Q: What are the two sequences?

A: The target is a Maf-like protein from the BOP clade of grasses: MASSVSKNSSPFKIVLGSSSPARREILADMGYEFTVMSPDIDERAIRREKPEELVKALAEAKAEAIKMKLHGDDSARARPQPTILITSDQVMVSKGMIRERPKSQEEAREFIKGYLGDKAFAVNYVLVTNLSNGASKGGWDIPEIYFHHIPEEFIQNVVIF

The starting design is a 92-residue minibinder: MEFYSGLISPELIAELIDAVLNGNPDGEDVFFSTVYDTKDDAELLLAFLFSFFKNLGLFNPEDENEVVDLVLQYFPDLSREEVEEIFRRVFG

Predicted structure:
């Protein structure tokens, strides 16, 4: 027997290219051990009209930035197990409009009001890159969320935080 | 029901990892979609609102008690423990 696989000896190492607590929680709930690395890119410099194209471009840019950070890491070359990089991005879409981080309290109020009694889409793209051989695969996850009822006073008070 | 900001199916992540480890990266990008309806489910609605607020950068974990107090004023069908659980799940 030349090899065996067990849950205690992970066949791969994961680098998560996001500081998001929610994304860390997803991986932890799946039982993965991972390290975090920030891509440190200017996301506002990447623009696309279609939300699916935007989040894909952002996830790809994050992966490229992290690959550049790790390019000269000699310890990664010496490891027998592959290193997997996971990058992703999300935008909210409501009434056909992309809702990114608001620039003001007034814009945030407009965004939240747009959700009342209507659908929104959380447009996500996830990109997984095997840093050992350069292979990558991506996919979209686009849940549809119906916001049935949101008290208007609650929206007003949340914005002042 | 349990969910998080930036909802990403664990099954999607597992499929993508398998594809790059086992030599199946070629082909079309994968697509997942789930419908979440908050009708008659205050916990689900609140979890999506917290996820949305997090994406907007509105609160952070240090604001938990103030946010929980605010939510309880407007979502009287939820207990403090339920709201705290949802907050921590979303914001960490």
């Amino acid at each position: 027997m030349a090899s065996s696989v067990s849950k205690n000896s992970s066949p791969f190492k994961i680098v998560l290219g996001s500081s998001s607590p929610a994304r860390r929680e997803i991986l932890a709930d799946m039982g993965y051990e991972f390290t975090v690395m920030s891509p440190d890119i200017d996301e506002r410099a990447i623009r696309r009209e279609k939300p699916e194209e935007l989040v894909k471009a952002l996830a790809e840019a994050k992966a490229e930035a992290i690959k550049m950070k790790l390019h000269g890491d000699d310890s990664a070359r010496a490891r027998p197990q592959p290193t997997i990089l996971i990058t992703s991005d999300q935008v909210m879409v409501s009434k056909g409009m992309i809702r990114e981080r608001p620039k003001s309290q007034e814009e945030a109020r407009e965004f939240i009001k747009g959700y009342l009694g209507d659908k929104a889409f959380a447009v996500n793209y996830v990109l997984v890159t095997n840093l050992s051989n350069g292979a990558s695969k991506g996919g979209w996850d686009i849940p549809e969320i119906y916001f049935h009822h949101i008290p208007e006073e609650f929206i007003q008070n949340v914005v002042i935080f | 029901m349990e969910f998080y900001s930036g909802l990403i199916s664990p099954e999607l992540i597992a499929e993508l990892i398998d594809a790059v480890l086992n030599g199946n990266p070629d082909g079309e990008d994968v697509f997942f979609s789930t419908v979440y309806d908050t009708k008659d489910d205050a916990e689900l609605l609140l979890a999506f609102l917290f996820s949305f607020f997090k994406n907007l950068g509105l609160f952070n974990p240090e604001d938990e008690n103030e946010v929980v107090d605010l939510v309880l004023q407007y979502f009287p069908d939820l207990s403090r423990e339920e709201v705290e659980e949802i907050f921590r799940r979303v914001f960490g």

Q: Where do they meet?

A: The binder's second helix lies against the target's Phe12, Val126 and Val128. Its strands pair with the target's backbone from Gly138 to Tyr146, and its third and fourth helices cover Ile112, Phe147, Phe154 and Val158. All structures and outcomes here are computed, and only experiments could confirm them.

Q: The binder's Pro25 touches the target's Ala135 and Lys137, and its Asn55 hydrogen-bonds to Gln90. What do P25V and N55Q do to the interaction?

A: They are predicted to tighten it, making this the current lead. Val25 rests on the target's Ala135, Ser136 and Lys137, while Gln55 only grazes Arg101 and Pro102. Valine's wider contact may help, but neither swap is tested alone.

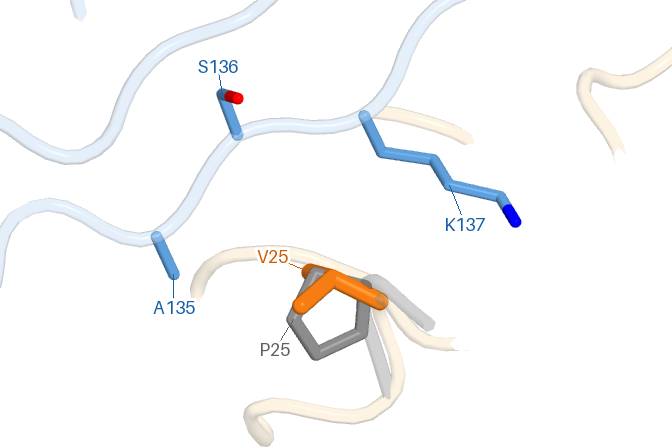
P25V beside the target's Ala135, Ser136 and Lys137, with the old side chain gray, the new one orange and target residues blue. Dashes in these pictures mark polar contacts in a single prediction; the text counts only contacts that most of the models share.

Q: The binder's Met1 touches the target's Arg101, and its Ser5 brushes the region around Arg23. True or false: M1R with S5P would boost affinity.

A: False; predicted affinity stays about level, and the lead stands. Neither new residue keeps a steady contact, suggesting the old ones contribute little.

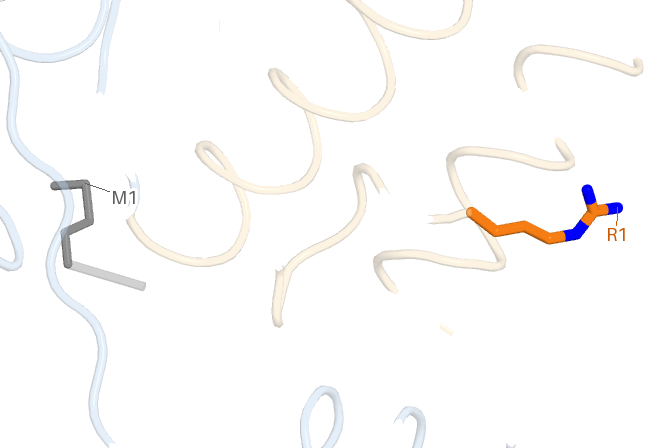
M1R, with the old binder laid onto the new pose and no target residue near enough to draw.

Q: Next come A19W, E28Q, Y74R and R89N. The binder's Ala19 and Glu28 contact the target's Lys137, Tyr74 meets Pro151, Glu153, Phe154 and Asn157, and Arg89 grazes Glu25. What is the forecast for complex formation?

A: It is predicted to be disfavoured, so the swaps are dropped. Trp19 and Gln28 still reach the target's Lys137, Asn89 has no steady partner, and Arg74 retains only Pro151. Losing tyrosine's ring packing and hydrogen bond is a plausible cause.

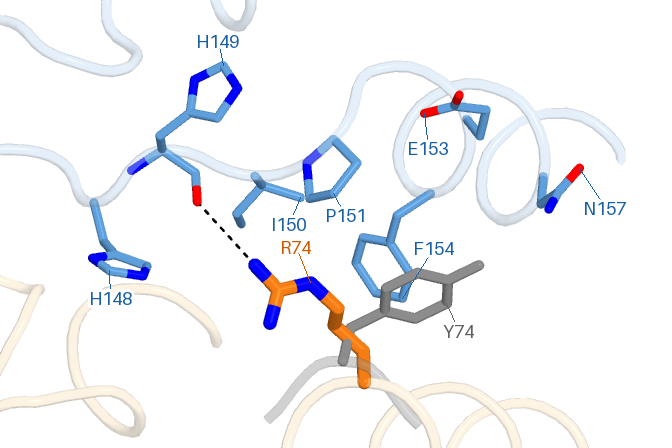
Y74R near the target's Pro151, Glu153, Phe154 and Asn157.

Q: The binder's Ile17 touches the target's Phe12 and Tyr32, while Val20 sits against Val128, Asn130 and Ala135 through Lys137. Does the I17V, V20W variant lose affinity?

A: Yes, in the prediction, and it is set aside. Val17 trades the target's Tyr32 for Ile84. Trp20 points toward Phe12, Pro82 and Ile84, giving up a backbone hydrogen bond to Asn130. It may be too bulky for valine's niche.

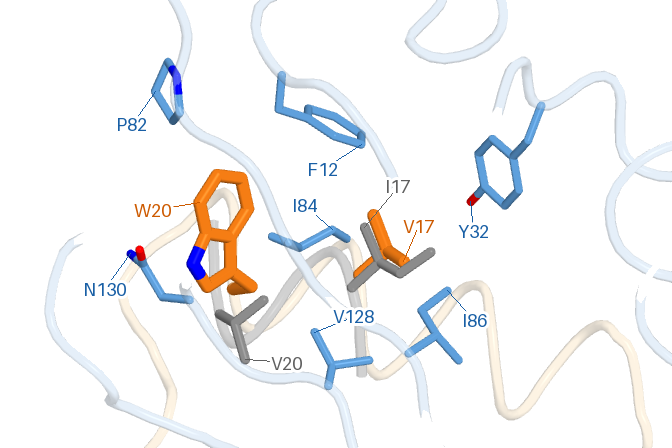
V20W and I17V among the target's Phe12, Tyr32, Ile84 and Asn130.

Q: The binder's Glu2 bonds to the target's Ser20 and Arg23, Val30 and Thr34 pair with its strand, and Phe48 touches Tyr115 and Phe147. What do E2K, V30F, T34R and F48Y do?

A: The modelled interaction tightens, and this becomes the current lead. Lys2 has no steady contact, but strand pairing survives and Phe30 adds packing on the target's Lys137. Tyr48 hydrogen-bonds with Tyr115 through a backbone contact and meets Ala122, Ile145 and Phe147. Either ring could contribute.

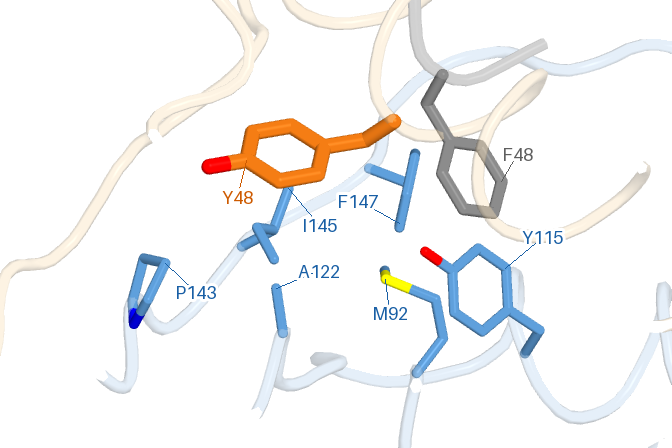
F48Y with the target's Tyr115, Ala122, Ile145 and Phe147.

Q: The binder's Ile8 touches the target's Val126, and its Phe52 meets Met92, Arg99, Phe111, Ile112 and Tyr115. True or false: I8F with F52I would raise affinity.

A: True, predicted affinity goes up, and both carry forward. Phe8 spans the target's Arg23, Ile26, Ser88 and Val126, perhaps filling space that isoleucine leaves open. Ile52 settles against Met92, Tyr115 and Phe147. Their separate contributions are unknown.

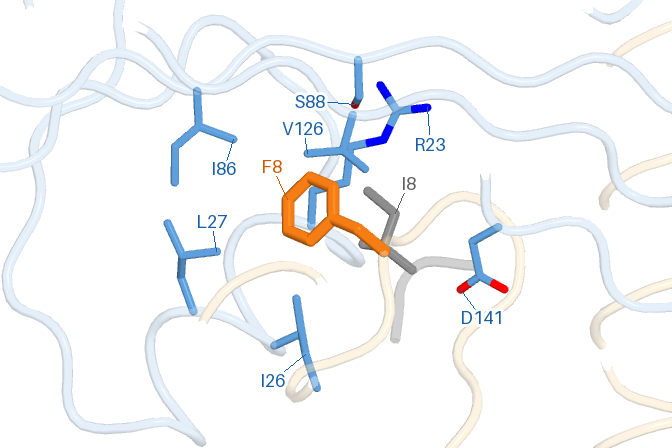
I8F with the target's Arg23, Ile26, Ser88 and Val126.

Q: The binder's Leu21 touches the target's Phe12, Pro82 and Ile84. Its Tyr36 rests on Pro143 and pairs with Glu144 and Tyr146. How do L21P and Y36H affect complex formation?

A: They are predicted to leave it essentially unaffected, so the lead stays. Pro21 keeps the target's Phe12 and Ile84, and His36 keeps all of tyrosine's partners. Backbone pairing needs no particular side chain, which may explain the tolerance at 36.

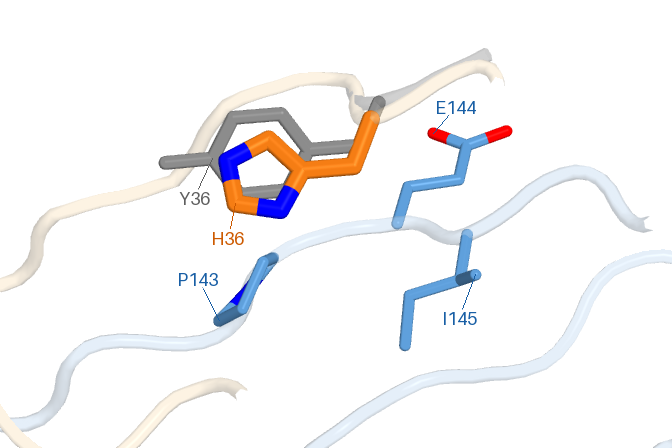
Y36H beside the target's Pro143, Glu144 and Ile145.

Q: The binder's Phe30 lies on the target's Lys137, and its Phe53 on Ile112, Phe154 and Val158. Does the F30L, F53L variant lose affinity?

A: Yes, a loss is predicted, and neither is kept. Leu30 preserves its contacts, but Leu53 no longer reaches the target's Phe154, making that lost aromatic contact the likelier cause.

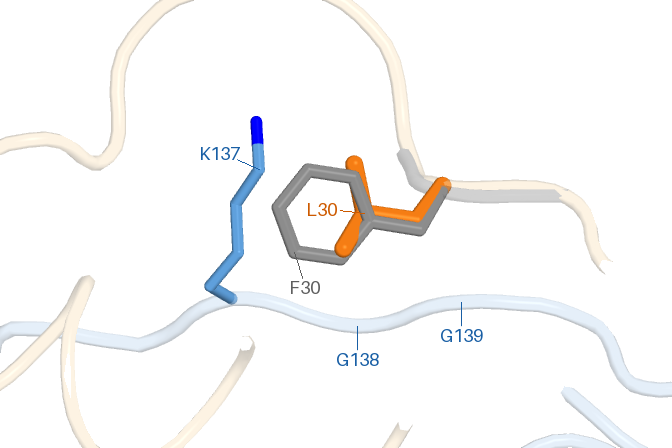
F30L beside the target's Lys137, Gly138 and Gly139.

Q: With the binder's Ile17 against the target's Phe12 and Tyr32, and Phe30 against Lys137, what do I17E and F30Y do?

A: They loosen the predicted interaction sharply and are discarded. The variant has no reliable placement, so its contacts cannot be read. A charge in the greasy patch around position 17 would be costly, though Tyr30 may share the blame.

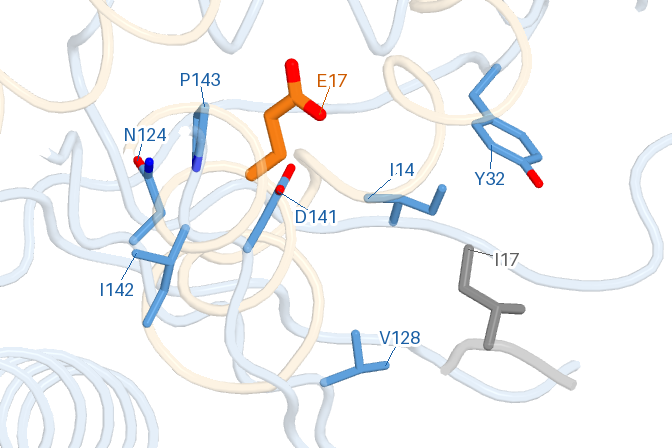
I17E laid onto the earlier design's pose, near the target's Ile14, Tyr32 and Val128.

Q: The binder's Phe8 touches the target's Arg23, Ile26, Ser88 and Val126, and its Leu16 touches Val126, Val128, Lys137 and Gly138. True or false: F8W with L16Y would boost affinity.

A: False; predicted affinity falls steeply, and the lead stands. No trustworthy bound arrangement emerges. Both swaps enlarge side chains near the target's Val126, so crowding is a reasonable guess.

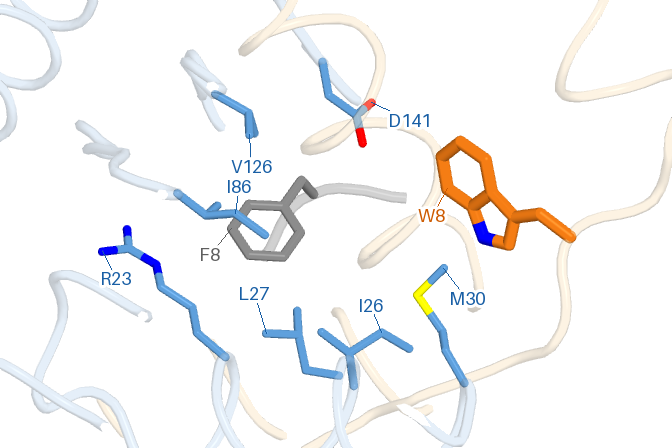
F8W laid onto the earlier design's pose, near the target's Arg23, Ile26 and Val126.

Q: Now A14L, D29Y, F53R and F59L. The binder's Ala14 grazes the target's Met30, and Asp29 bonds to Lys56 and Tyr125. Phe53 covers Ile112, Phe154 and Val158, and Phe59 touches Val158 and Phe161. What happens to complex formation?

A: It is predicted to be strongly disfavoured, so all are dropped. Leu14 rests on the target's Met30, but Tyr29 forfeits the Lys56 salt bridge and Tyr125 hydrogen bond, pairing with the strand instead. Arg53 leaves Ile112 and Phe154, and Leu59 has no steady contact. These losses probably add up.

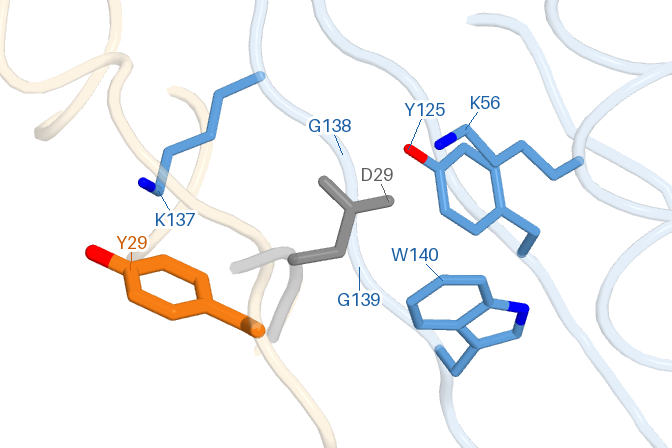
D29Y with the target's Lys56, Tyr125, Lys137 and Trp140.

Q: Take F53Y alone, where the binder's ring meets the target's Ile112, Phe154 and Val158. Does this variant lose affinity?

A: Yes, predicted affinity drops, and Phe53 stays. Tyr53 touches the same residues, so contacts don't explain it. Its hydroxyl may be poorly accommodated in these nonpolar surroundings.

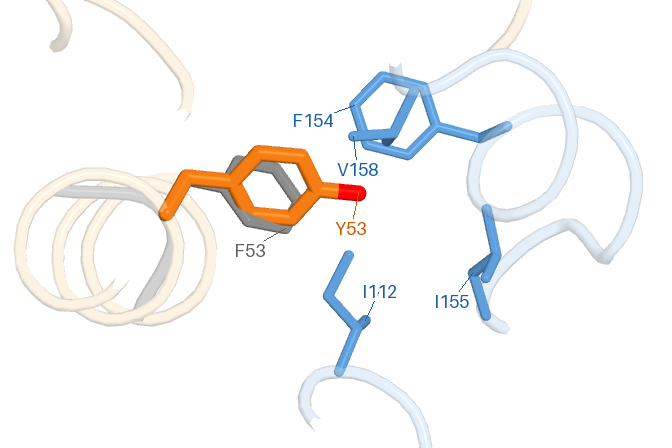
F53Y with the target's Ile112, Phe154 and Val158.

Q: The binder's Leu45 touches the target's Phe147 and Ile150. What does L45Q do to the interaction?

A: Nothing notable; the modelled interaction holds, and the lead is unchanged. Gln45 keeps both contacts and hydrogen-bonds to the backbone of the target's His148, perhaps offsetting the cost of its polarity.

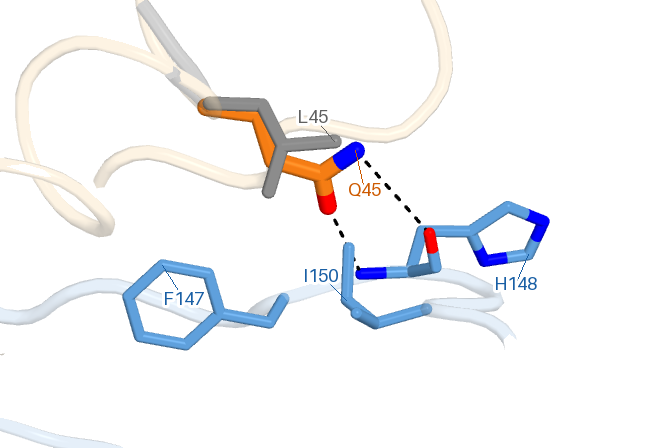
L45Q with the target's Phe147, His148 and Ile150.

Q: In the current lead, the binder's Arg89 forms a salt bridge with the target's Glu25 and a backbone hydrogen bond with Ala22. True or false: R89L would boost affinity.

A: True, predicted affinity rises, and the swap is kept. Leu89 retains the backbone bond and nestles against the target's Pro21, Ala22 and Glu25. Nonpolar packing here seems worth more than the salt bridge, which fits the earlier Asn89 finding no steady partner.

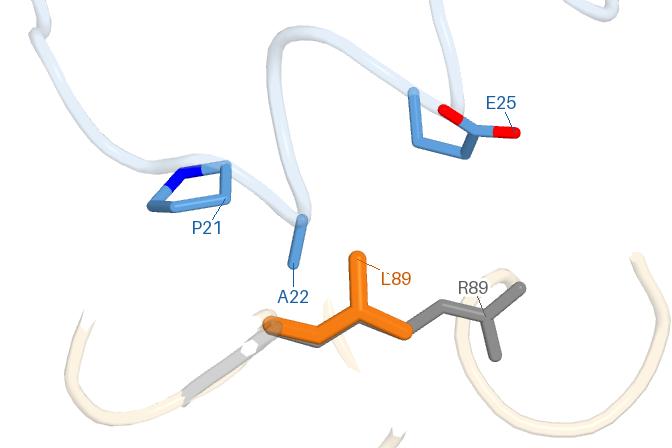
R89L with the target's Pro21, Ala22 and Glu25.

Q: The binder's Val25 touches the target's Ala135 and Ser136, and Arg34 pairs with Glu144. Tyr48 meets Met92, Ala122, Ile145 and Phe147, and Phe53 meets Ile112, Phe154 and Val158. What does the step V25P, R34T, Y48M, F53L do to complex formation?

A: It is predicted to disfavour it, so the lead stands. Pro25 exchanges its packing for a backbone bond with the target's Lys137, and Thr34 keeps the pairing. Met48 loses Met92 and Ala122, and Leu53 again misses Phe154. Removing both rings probably hurts, though no swap is isolated.

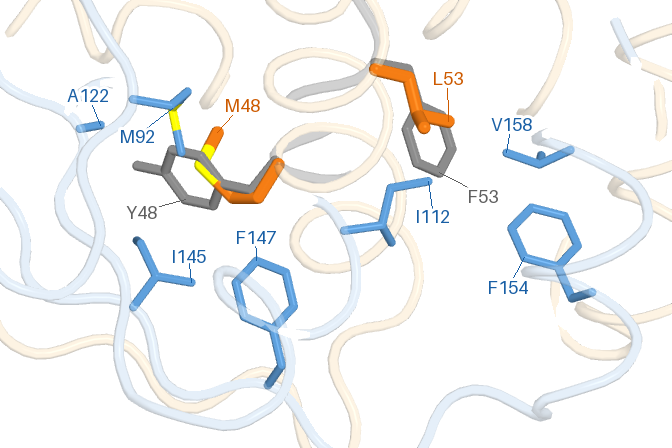
Y48M and F53L with the target's Met92, Ile112, Phe147 and Phe154.

Q: Which design comes out best overall?

A: The one carrying E2K, I8F, P25V, V30F, T34R, F48Y, F52I, N55Q and R89L, predicted to bind far better than the start: MKFYSGLFSPELIAELIDAVLNGNVDGEDFFFSRVYDTKDDAELLLAYLFSIFKQLGLFNPEDENEVVDLVLQYFPDLSREEVEEIFRLVFG

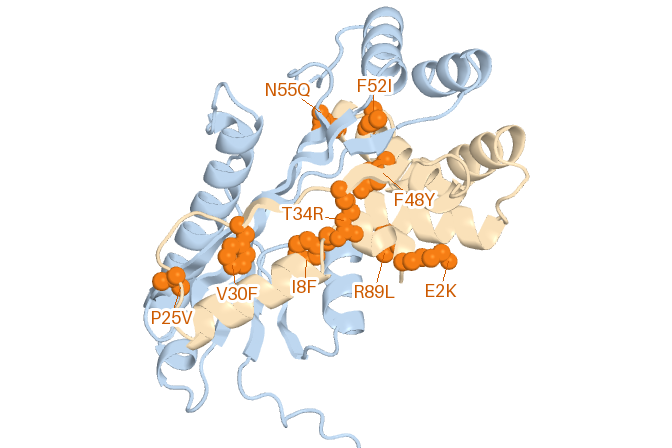
The final complex, with the target pale blue, the binder pale orange and side chains that differ from the start as orange spheres.

Q: What does this target want from a binder?

A: The predictions favor backbone pairing along the target's Gly138 to Tyr146, flanked by well-fitted nonpolar side chains. On one flank, that means the binder's Phe8, Leu16, Ile17 and Val20, with Leu89 against the target's Pro21 and Ala22. On the other, it means the binder's Tyr48, Ile52, Phe53 and Tyr74, with Asp29 reaching the target's Lys56 near the strand. Binder positions 1, 5, 21, 36 and 45 tolerate the swaps tried.

The predictions argue against extra bulk at binder positions 8, 16 and 20, charge at 17, and giving up Asp29 or Tyr74, although those lessons come from combined swaps. The firmest preferences, each tested alone, are leucine over arginine at 89 and phenylalanine over tyrosine at 53.